# Refining an antibody against an alphaproteobacterial DNA-binding protein

The target is a DNA-binding protein from Alphaproteobacteria, possibly a single domain of it: MMKLRTAAQYCDLAPANFMREVAAGRLSLPVQLGGDDHWDREALDLDLSRLSGAVDDWRKDQPGLAAA

The starting antibody Fv, numbered sequentially along each chain: VH: EVQLVESGGGLVQPGGSLRLSCAASGFTINDKPMVWVRQAPGKGLEWVAFIDGEEDDEYYADTMKGRFTISRDNSKNTLYLQMNSLRAEDTAVYYCTRVSYSTLAFDVWGQGTLVTVSS VL: DIQMTQSPSSLSASVGDRVTITCSASSSYRYIYWYQQKPGKSPKPWIYRNSNLASGVPSRFSGSGSGTDFTLTISSLQPEDFATYYCQHNDYEPSTFGQGTKVEIK

A model of the two together, with the target as the first chain:
Amino acid sequence: MMKLRTAAQYCDLAPANFMREVAAGRLSLPVQLGGDDHWDREALDLDLSRLSGAVDDWRKDQPGLAAA
Amino acid sequence: EVQLVESGGGLVQPGGSLRLSCAASGFTINDKPMVWVRQAPGKGLEWVAFIDGEEDDEYYADTMKGRFTISRDNSKNTLYLQMNSLRAEDTAVYYCTRVSYSTLAFDVWGQGTLVTVSS
Amino acid sequence: DIQMTQSPSSLSASVGDRVTITCSASSSYRYIYWYQQKPGKSPKPWIYRNSNLASGVPSRFSGSGSGTDFTLTISSLQPEDFATYYCQHNDYEPSTFGQGTKVEIK
């Protein structure tokens, strides 16, 4: 589990650009842990795999469906 | 209880200035994205200014650029909107609100403070 | 700059009616948000990311849509639902609200 700055660095993004990708639905939303927002590393790994095409993303064929 | 309380509104003449305050309780505004939204009497909601939680970068609606400044004082847990060169069309209730990282909705709103710009 | 257009601007309905409000964006967008505002009160988050109900929102509310066209539906209108509803596009720092839809009794 990673806080915002660590999660953004993990994806090699500036924090504000990371948040724009989250707002766009390309990266997953955080969960609450210890009263603060954290990103699950495995969820981000899956997001990145879908974006890179390493994992077949059936949602690309379903307009209006997006990762949560 | 998570709460935002705006203050500093009032009657001001065109060309005048006001500073609005938004005191937060139940959470710290440090590293939180915060927004000012206004609503003219009988009209809809209008985004005014945004300060991000990451770098404190400031963003403004085009009609406010150069006239309004958003800022915060983390030691006082307070958000500010400095409004200069006020015009009649700036007459509105001004709300401060927080962006939720969990939903990306504006999840906490203050009660608003009325700014009236009239000669 | 994204423009959000709501339809209708106002409507009158009876308790028990099914009510549908639409929101159209000027370009395709993945997620939109809905807020409820009662007279003299600040807005409340109502639906986030198209279809997710905010905390405390009754299940008679639903949201749907994709691309440029989104809807908020109340399956059976209740007295406490008379309010103005706003849709919103939110790209994190730029944000745009629709002009609002006022839901009135009768």

All structures and binding outcomes here are computed predictions, and none comes from an assay.

## The heavy chain's CDR-H3 and CDR-H2

What does heavy L104M, in CDR-H3, do for the starting design? It is expected to hurt. Methionine is more flexible than leucine and similarly hydrophobic, but neither version has a reliable pose on the target, so no contact can explain the difference. The starting design remains the incumbent, the best so far.

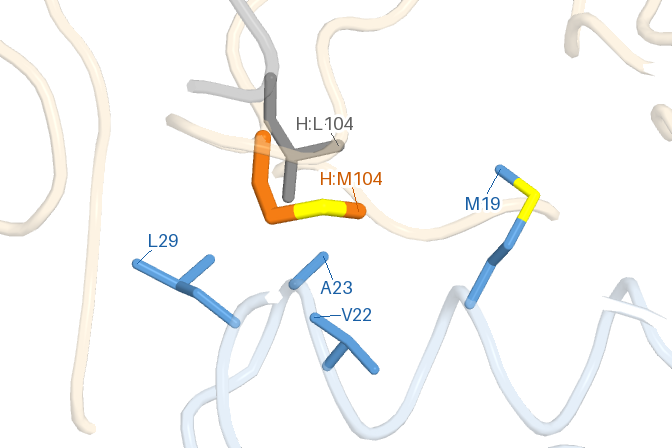
Heavy L104M, with the old side chain in gray, the new one in orange, and target Met19, Val22, Ala23 and Leu29 in blue. Here and below, any dashes link polar atoms that lie close in one sampled model; the text goes by what most predictions agree on, which may be fewer bonds.

How about heavy S102T, in the same loop? Computed binding goes down. Threonine keeps serine's hydroxyl and adds a methyl group. With the pose still uncertain, the cause is unclear, and Ser102 stays.

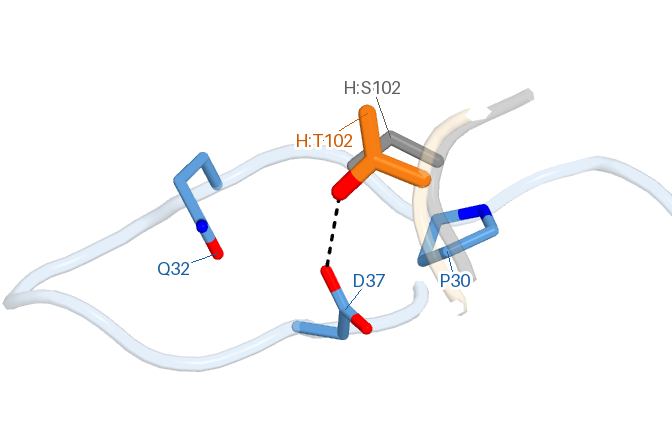
Heavy S102T beside target Pro30, Gln32 and Asp37.

What happens when heavy D52E lengthens an acidic side chain in CDR-H2? Predicted affinity increases. The antibody now has a well-defined pose, in which Glu52 forms a salt bridge with Arg20 on a target helix. The extra methylene plausibly lets the carboxylate reach that positive charge. This variant becomes the incumbent.

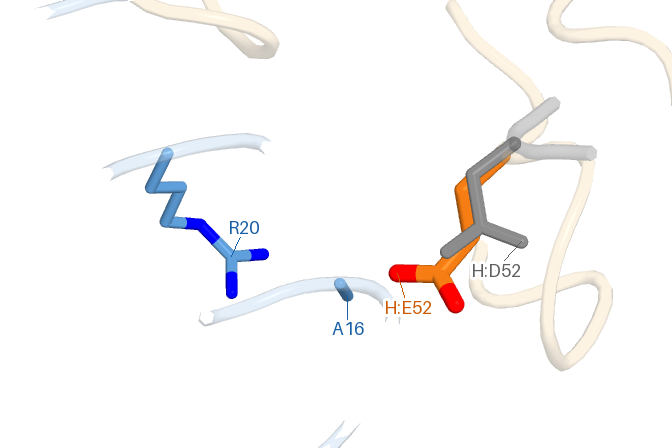
Heavy D52E with target Ala16 and Arg20.

With Glu52 in place, how does heavy S102I fare? Computed binding goes down sharply. Ser102 only grazes target Leu29, Pro30, Gln32 and Asp37, yet isoleucine leaves the complex without a dependable pose. A larger, branched side chain may fit this partly polar edge poorly in the current design.

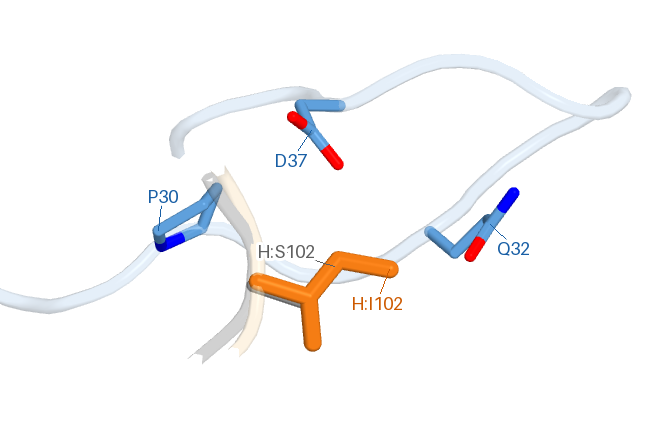
Heavy S102I near target Pro30, Gln32 and Asp37.

And heavy S102T, now on the Glu52 background? It is expected to hurt badly. Serine's light contacts again give way to an uncertain pose, even though the hydroxyl survives. Threonine and isoleucine both branch close to the backbone, which this version of the loop may struggle to accommodate. The incumbent keeps serine.

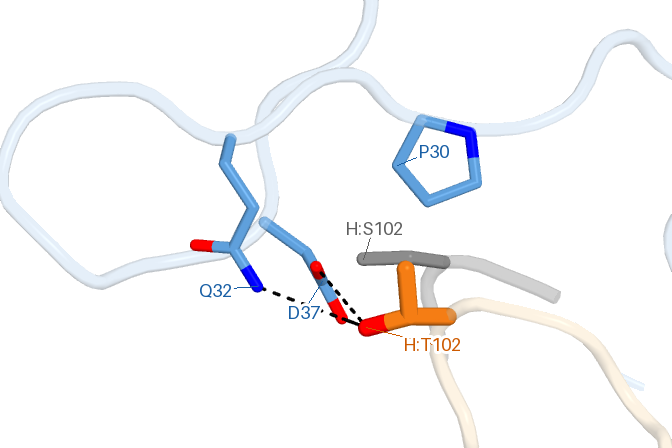
Heavy S102T shown against target Pro30, Gln32 and Asp37.

## The light chain's loops and their heavy-chain neighbors

What comes of combining heavy Y101I with light R49K and D91G? Predicted affinity decreases steeply. In the incumbent, heavy Tyr101 rests on target Leu4, Met19 and Asp37. Light Arg49, in CDR-L2, hydrogen-bonds to the backbone of target Val22 and lies against Leu29, while light Asp91 brushes Arg20 and Ala23.

The variant has no trustworthy pose. Losing the aromatic ring or arginine's hydrogen-bonding head could be responsible, as could a looser CDR-L3, but this round cannot separate them. None is kept.

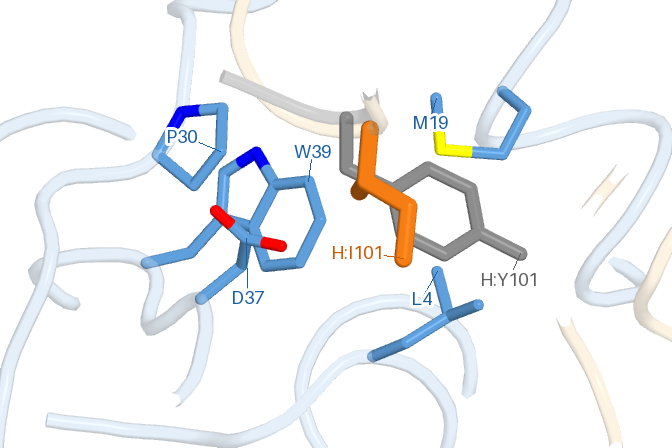
Heavy Y101I, with the variant laid onto the earlier design's pose, among target Leu4, Met19, Pro30, Asp37 and Trp39.

Does light R30K, which keeps a positive charge in CDR-L1, make a difference? Yes, computed binding goes up. Arg30 hydrogen-bonds to the backbone of target Gly25, whereas Lys30 leans on Ala24 at the end of the helix. That hydrogen bond appears dispensable, and a slimmer side chain may settle here more easily. Lys30 joins the incumbent.

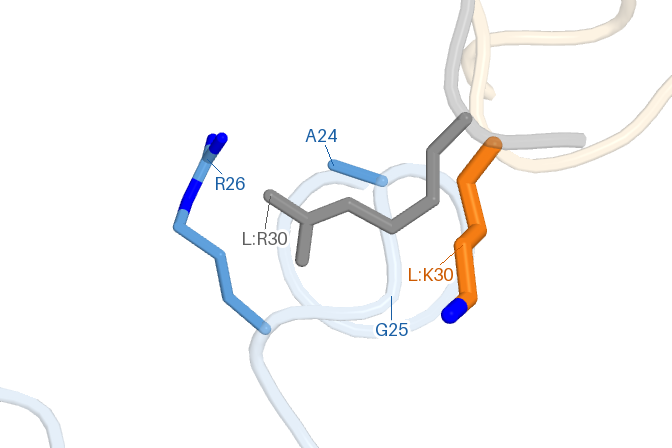
Light R30K next to target Ala24, Gly25 and Arg26.

What if light K30I, D91Y and E93Y are made together? The trio is expected to hurt severely. It replaces Lys30, which sits on target Ala24, and puts rings in place of CDR-L3's acids: Asp91, at the fringe of Arg20 and Ala23, and Glu93, salt-bridged to Arg20. No clear pose remains. Stripping negative charge from around the target's arginine is a likely cause, though an untested one, and the incumbent stands.

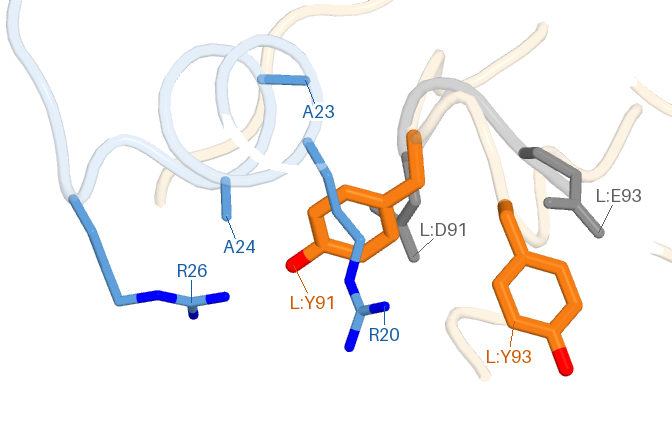
Light D91Y and E93Y with target Arg20, Ala23, Ala24 and Arg26.

How does heavy E55D do alongside light Y31L and Y92K? Computed binding goes down a long way. Beforehand, heavy Glu55 touches target Pro15, light Tyr31 covers Gly25, and light Tyr92 lies across Ala16, Met19 and Arg20. Afterward, the pose is unresolved. Lysine at light 92 would trade a broad packing surface for a positive charge near Arg20, but the other substitutions may share the blame. All are dropped.

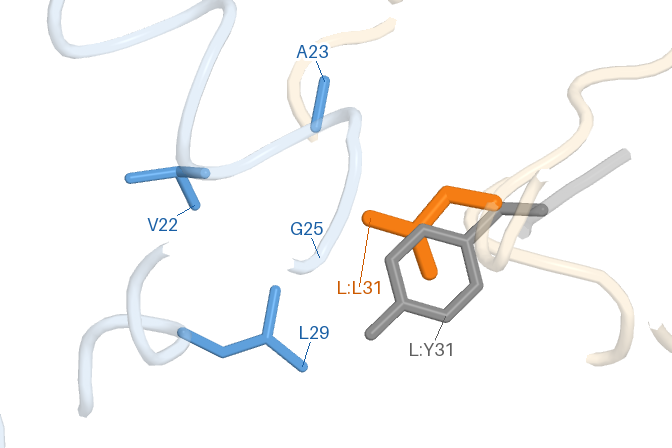
Light Y31L near target Val22, Ala23, Gly25 and Leu29.

What about heavy L104M together with light K30G and P94L? Predicted affinity increases, and all three pass into the incumbent. Heavy Leu104 sits on target Val22 and Ala23, while methionine shifts to Met19 and Ala23, a hydrophobic patch that should suit its flexible chain. Light Gly30 only skims Ala24, position 94 has no lasting contact either way, and heavy Glu55 leaves Pro15.

No single substitution can take the credit. L104M alone was expected to hurt the starting design, so either its setting matters or its partners supply the gain.

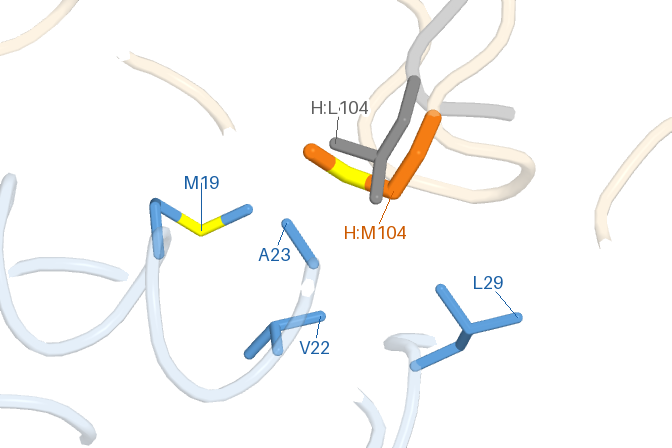
Heavy L104M facing target Met19, Val22, Ala23 and Leu29.

Does shrinking a CDR-L1 side chain with light Y31V matter? Predicted affinity is essentially unchanged. Valine keeps tyrosine's packing on target Ala24 and Gly25 and adds a main-chain hydrogen bond with Ala24. Light Tyr29 and Tyr33 gain hydrogen bonds to Arg26 and Ala23, and heavy Met104 reaches Val22.

Meanwhile, heavy Glu54 and Tyr59 lose their hydrogen bonds to target Arg5 and Arg20. The light chain's gains seem to be offset by the heavy chain's losses, and the incumbent retains Tyr31.

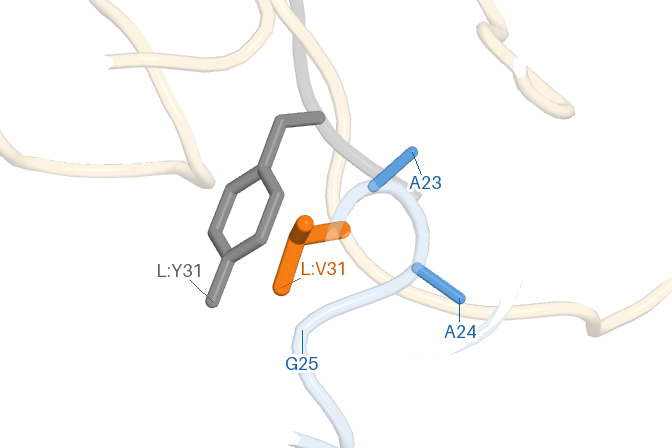
Light Y31V at target Ala23, Ala24 and Gly25.

What is the effect of heavy A105T in CDR-H3? Computed binding goes down. Neither residue has a steady contact with the target, so any effect is presumably indirect. Heavy Glu52 leaves target Ala16 and heavy Tyr59 loses its bond to Arg20, while light Tyr31 meets Leu65 and light Glu93 presses against Arg20. These scattered shifts offer no clear explanation. Alanine stays.

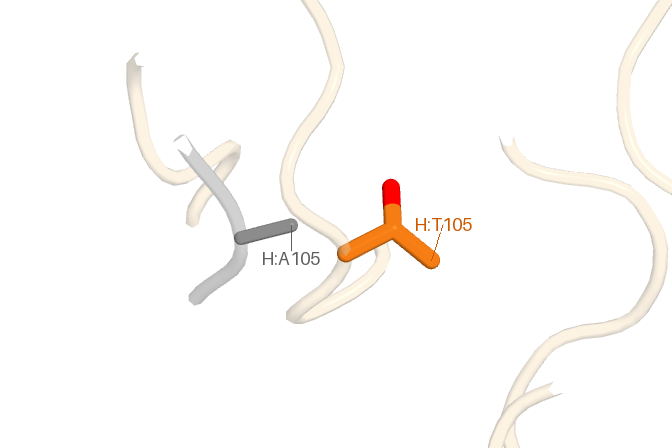
Heavy A105T, with no target residue close enough to be drawn.

And if light Y31R brings a positive charge to CDR-L1? Predicted affinity decreases greatly. Arginine hydrogen-bonds to the backbone of target Ala24 and Gly25 and still lies on Gly25, but gives up tyrosine's packing on Ala24. As in the previous round, light Glu93 gains packing on Arg20, and heavy Glu52 and Tyr59 lose their contacts with Ala16 and Arg20.

Since both tyrosine and valine are tolerated, the cost may lie in pushing a charge against this turn, which the new hydrogen bonds fail to repay. The incumbent is unchanged.

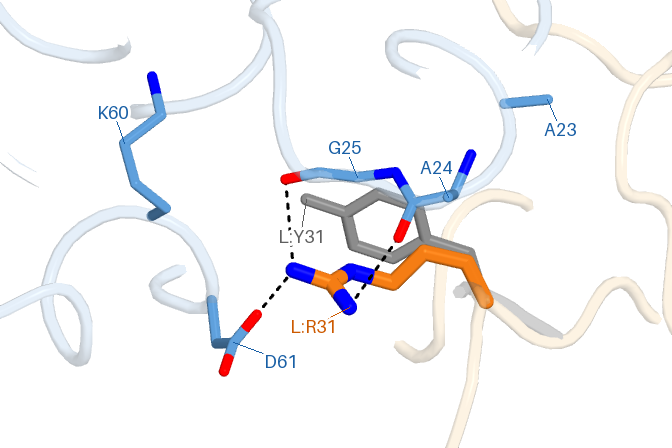
Light Y31R, with the old binder laid onto the new pose, near target Ala23, Ala24, Gly25, Lys60 and Asp61.

## Around the target's Met19, Asp37 and Ala24–Leu29 stretch

What does heavy Y101M do on its own? It is expected to hurt. Methionine keeps tyrosine's contacts with target Met19 and Asp37 but misses Leu4. Heavy Glu52 and light Tyr92 also slip off Ala16, and heavy Glu54 loses its backbone hydrogen bond to Arg5. A rigid, broad ring probably supports this surface better than a flexible chain, and Tyr101 remains.

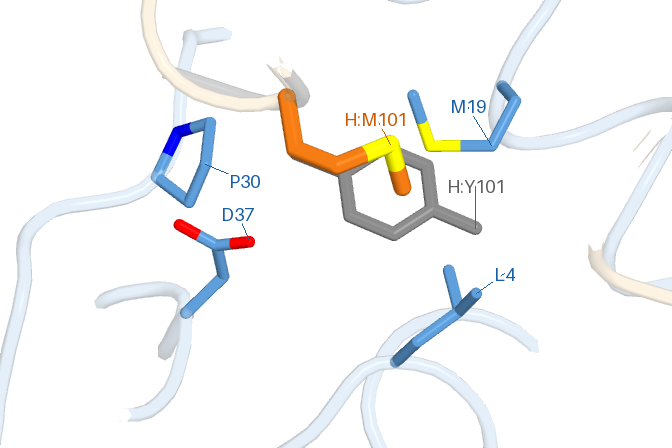
Heavy Y101M with target Leu4, Met19, Pro30 and Asp37.

How does an aromatic ring fare at heavy 104, with M104F? Computed binding goes down. Phenylalanine extends methionine's reach from target Met19 and Ala23 to Val22 and Leu29, and heavy Glu54 gains packing on Ala16 and Met19. However, Glu54 loses its salt bridge to Arg5, and heavy Glu52 and light Tyr92 leave Ala16. The ring may win its own contacts by displacing its neighbors, so methionine is retained.

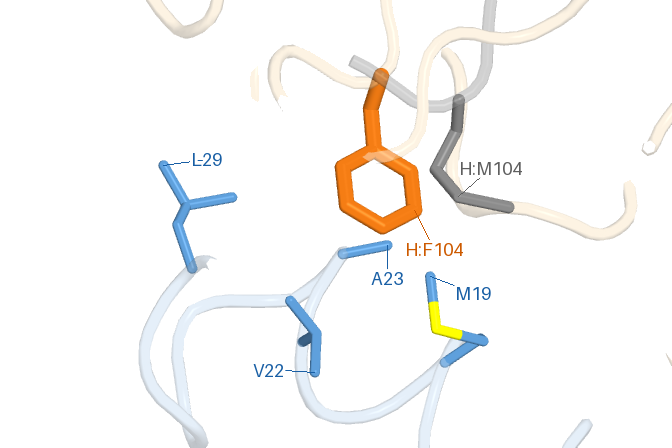
Heavy M104F beside target Met19, Val22, Ala23 and Leu29.

What happens when heavy D31S and S102T accompany light Y31V? The combination is expected to help, and it becomes the incumbent. Heavy 31 has no steady contact before or after, but adjacent Lys32 gains a salt bridge with target Asp37. Removing a nearby negative charge may favor that pairing. Heavy Thr102 skims target Leu29, Pro30 and Asp37 as serine does, and also Gln32.

Light Val31 again keeps the packing on Ala24 and Gly25 and bonds to Ala24 backbone to backbone. Light Tyr29 bonds to Arg26 and heavy Met104 reaches Val22, while heavy Glu52 lets go of Ala16 and Glu54 of Leu4 and its hydrogen bond to Arg5. Y31V alone was neutral and S102T was unfavorable on earlier backgrounds, so D31S is a tempting explanation, but it is never tested alone.

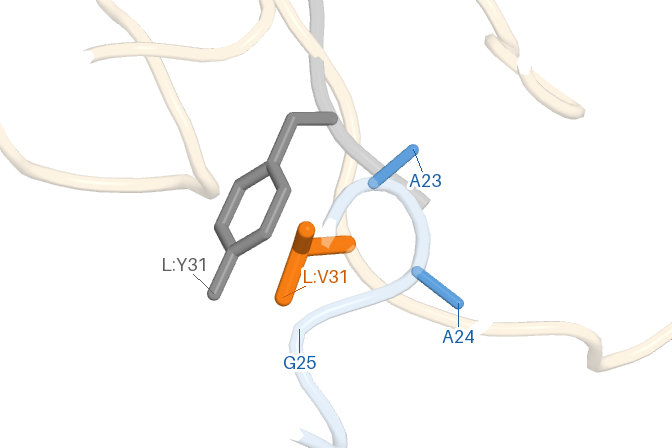
Light Y31V against target Ala23, Ala24 and Gly25.

Where does heavy Y101H lead when joined by light Y33F and N90R? Predicted affinity decreases sharply, and the pose becomes uncertain. Heavy Tyr101, now resting on target Met19 and Asp37, gives way to a smaller, more polar ring. Phenylalanine lacks the hydroxyl that lets light Tyr33 bond to Ala23's backbone, and a bulky arginine replaces light Asn90, which just brushes Ala23. Any of these could be responsible, and none is adopted.

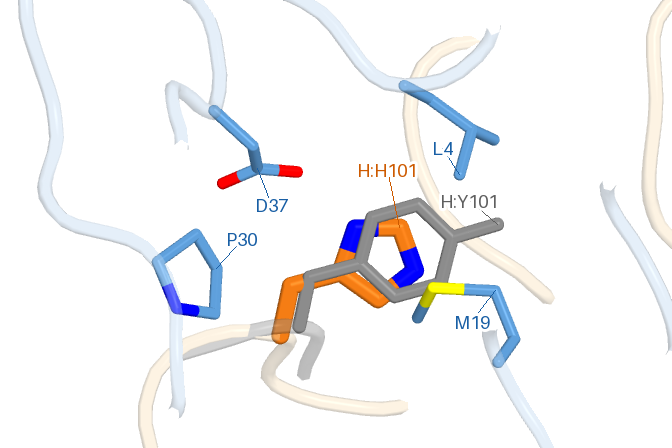
Heavy Y101H among target Leu4, Met19, Pro30 and Asp37.

What do light V31N, Y48S and R49E do together? Computed binding goes down steeply, with no convincing pose left. Asparagine makes Val31's site on target Ala24 and Gly25 polar. Serine removes the ring that framework Tyr48 lays on Leu29. Glutamate cannot donate the hydrogen bonds that Arg49, also resting on Leu29, makes to the backbone of Val22 and Leu27. Their separate costs are unknown, and the incumbent holds.

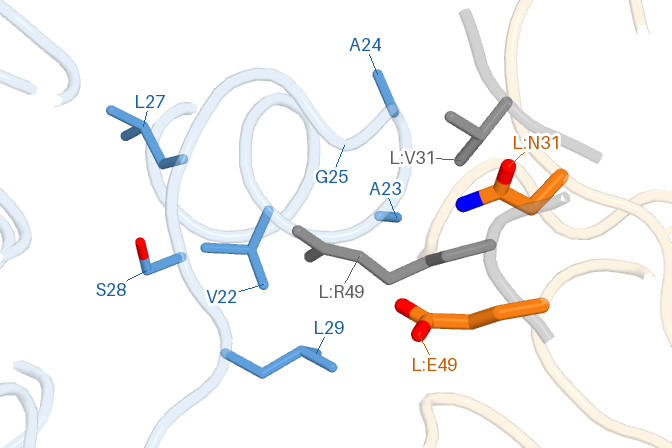
Light V31N and R49E with target Val22, Ala23, Ala24, Gly25, Leu27, Ser28 and Leu29.

## What this target wants from a binder

The best design carries heavy D31S, D52E, S102T and L104M with light R30G, Y31V and P94L. It has a confident modelled interface and far higher predicted affinity than the start.

Its sequence is: VH: EVQLVESGGGLVQPGGSLRLSCAASGFTINSKPMVWVRQAPGKGLEWVAFIEGEEDDEYYADTMKGRFTISRDNSKNTLYLQMNSLRAEDTAVYYCTRVSYTTMAFDVWGQGTLVTVSS VL: DIQMTQSPSSLSASVGDRVTITCSASSSYGVIYWYQQKPGKSPKPWIYRNSNLASGVPSRFSGSGSGTDFTLTISSLQPEDFATYYCQHNDYELSTFGQGTKVEIK

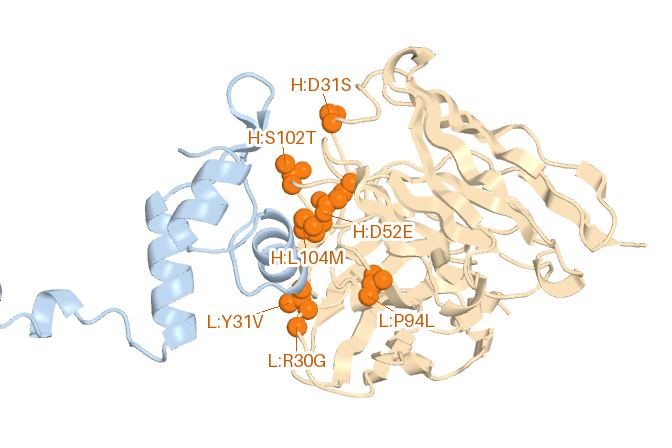
The whole final complex, with the target in pale blue, the binder in pale orange, and side chains that differ from the start as orange spheres.

The predictions favor hydrophobic cover for the target's Met19–Ala23 helix face: tyrosine at heavy 101 and light 92, and a flexible methionine at heavy 104. Around that core, they favor matched charges, with heavy Lys32 opposite target Asp37 and light Glu93 opposite Arg20. Glutamate at heavy 52 also pairs with Arg20 when introduced, though that is not among the final design's main contacts.

From the helix end into the following loop, the modelled grip relies on the target's backbone. Light Val31 bonds to Ala24, light Tyr33 to Ala23, and light Arg49 to Val22 and Leu27. Light Tyr29 adds a bond to Arg26, and light Tyr48 and Arg49 cover Leu29. An uncharged residue at light 31 suits this stretch, and light 30 needs no side chain.

The predictions argue against arginine at light 31, methionine at heavy 101, phenylalanine at heavy 104, threonine at heavy 105 and isoleucine at heavy 102, where even threonine appears in an improved design only with other changes. More tentatively, since the evidence comes from combined substitutions, they favor leaving CDR-L3's acids and light Tyr33, Tyr48, Arg49 and Tyr92 intact.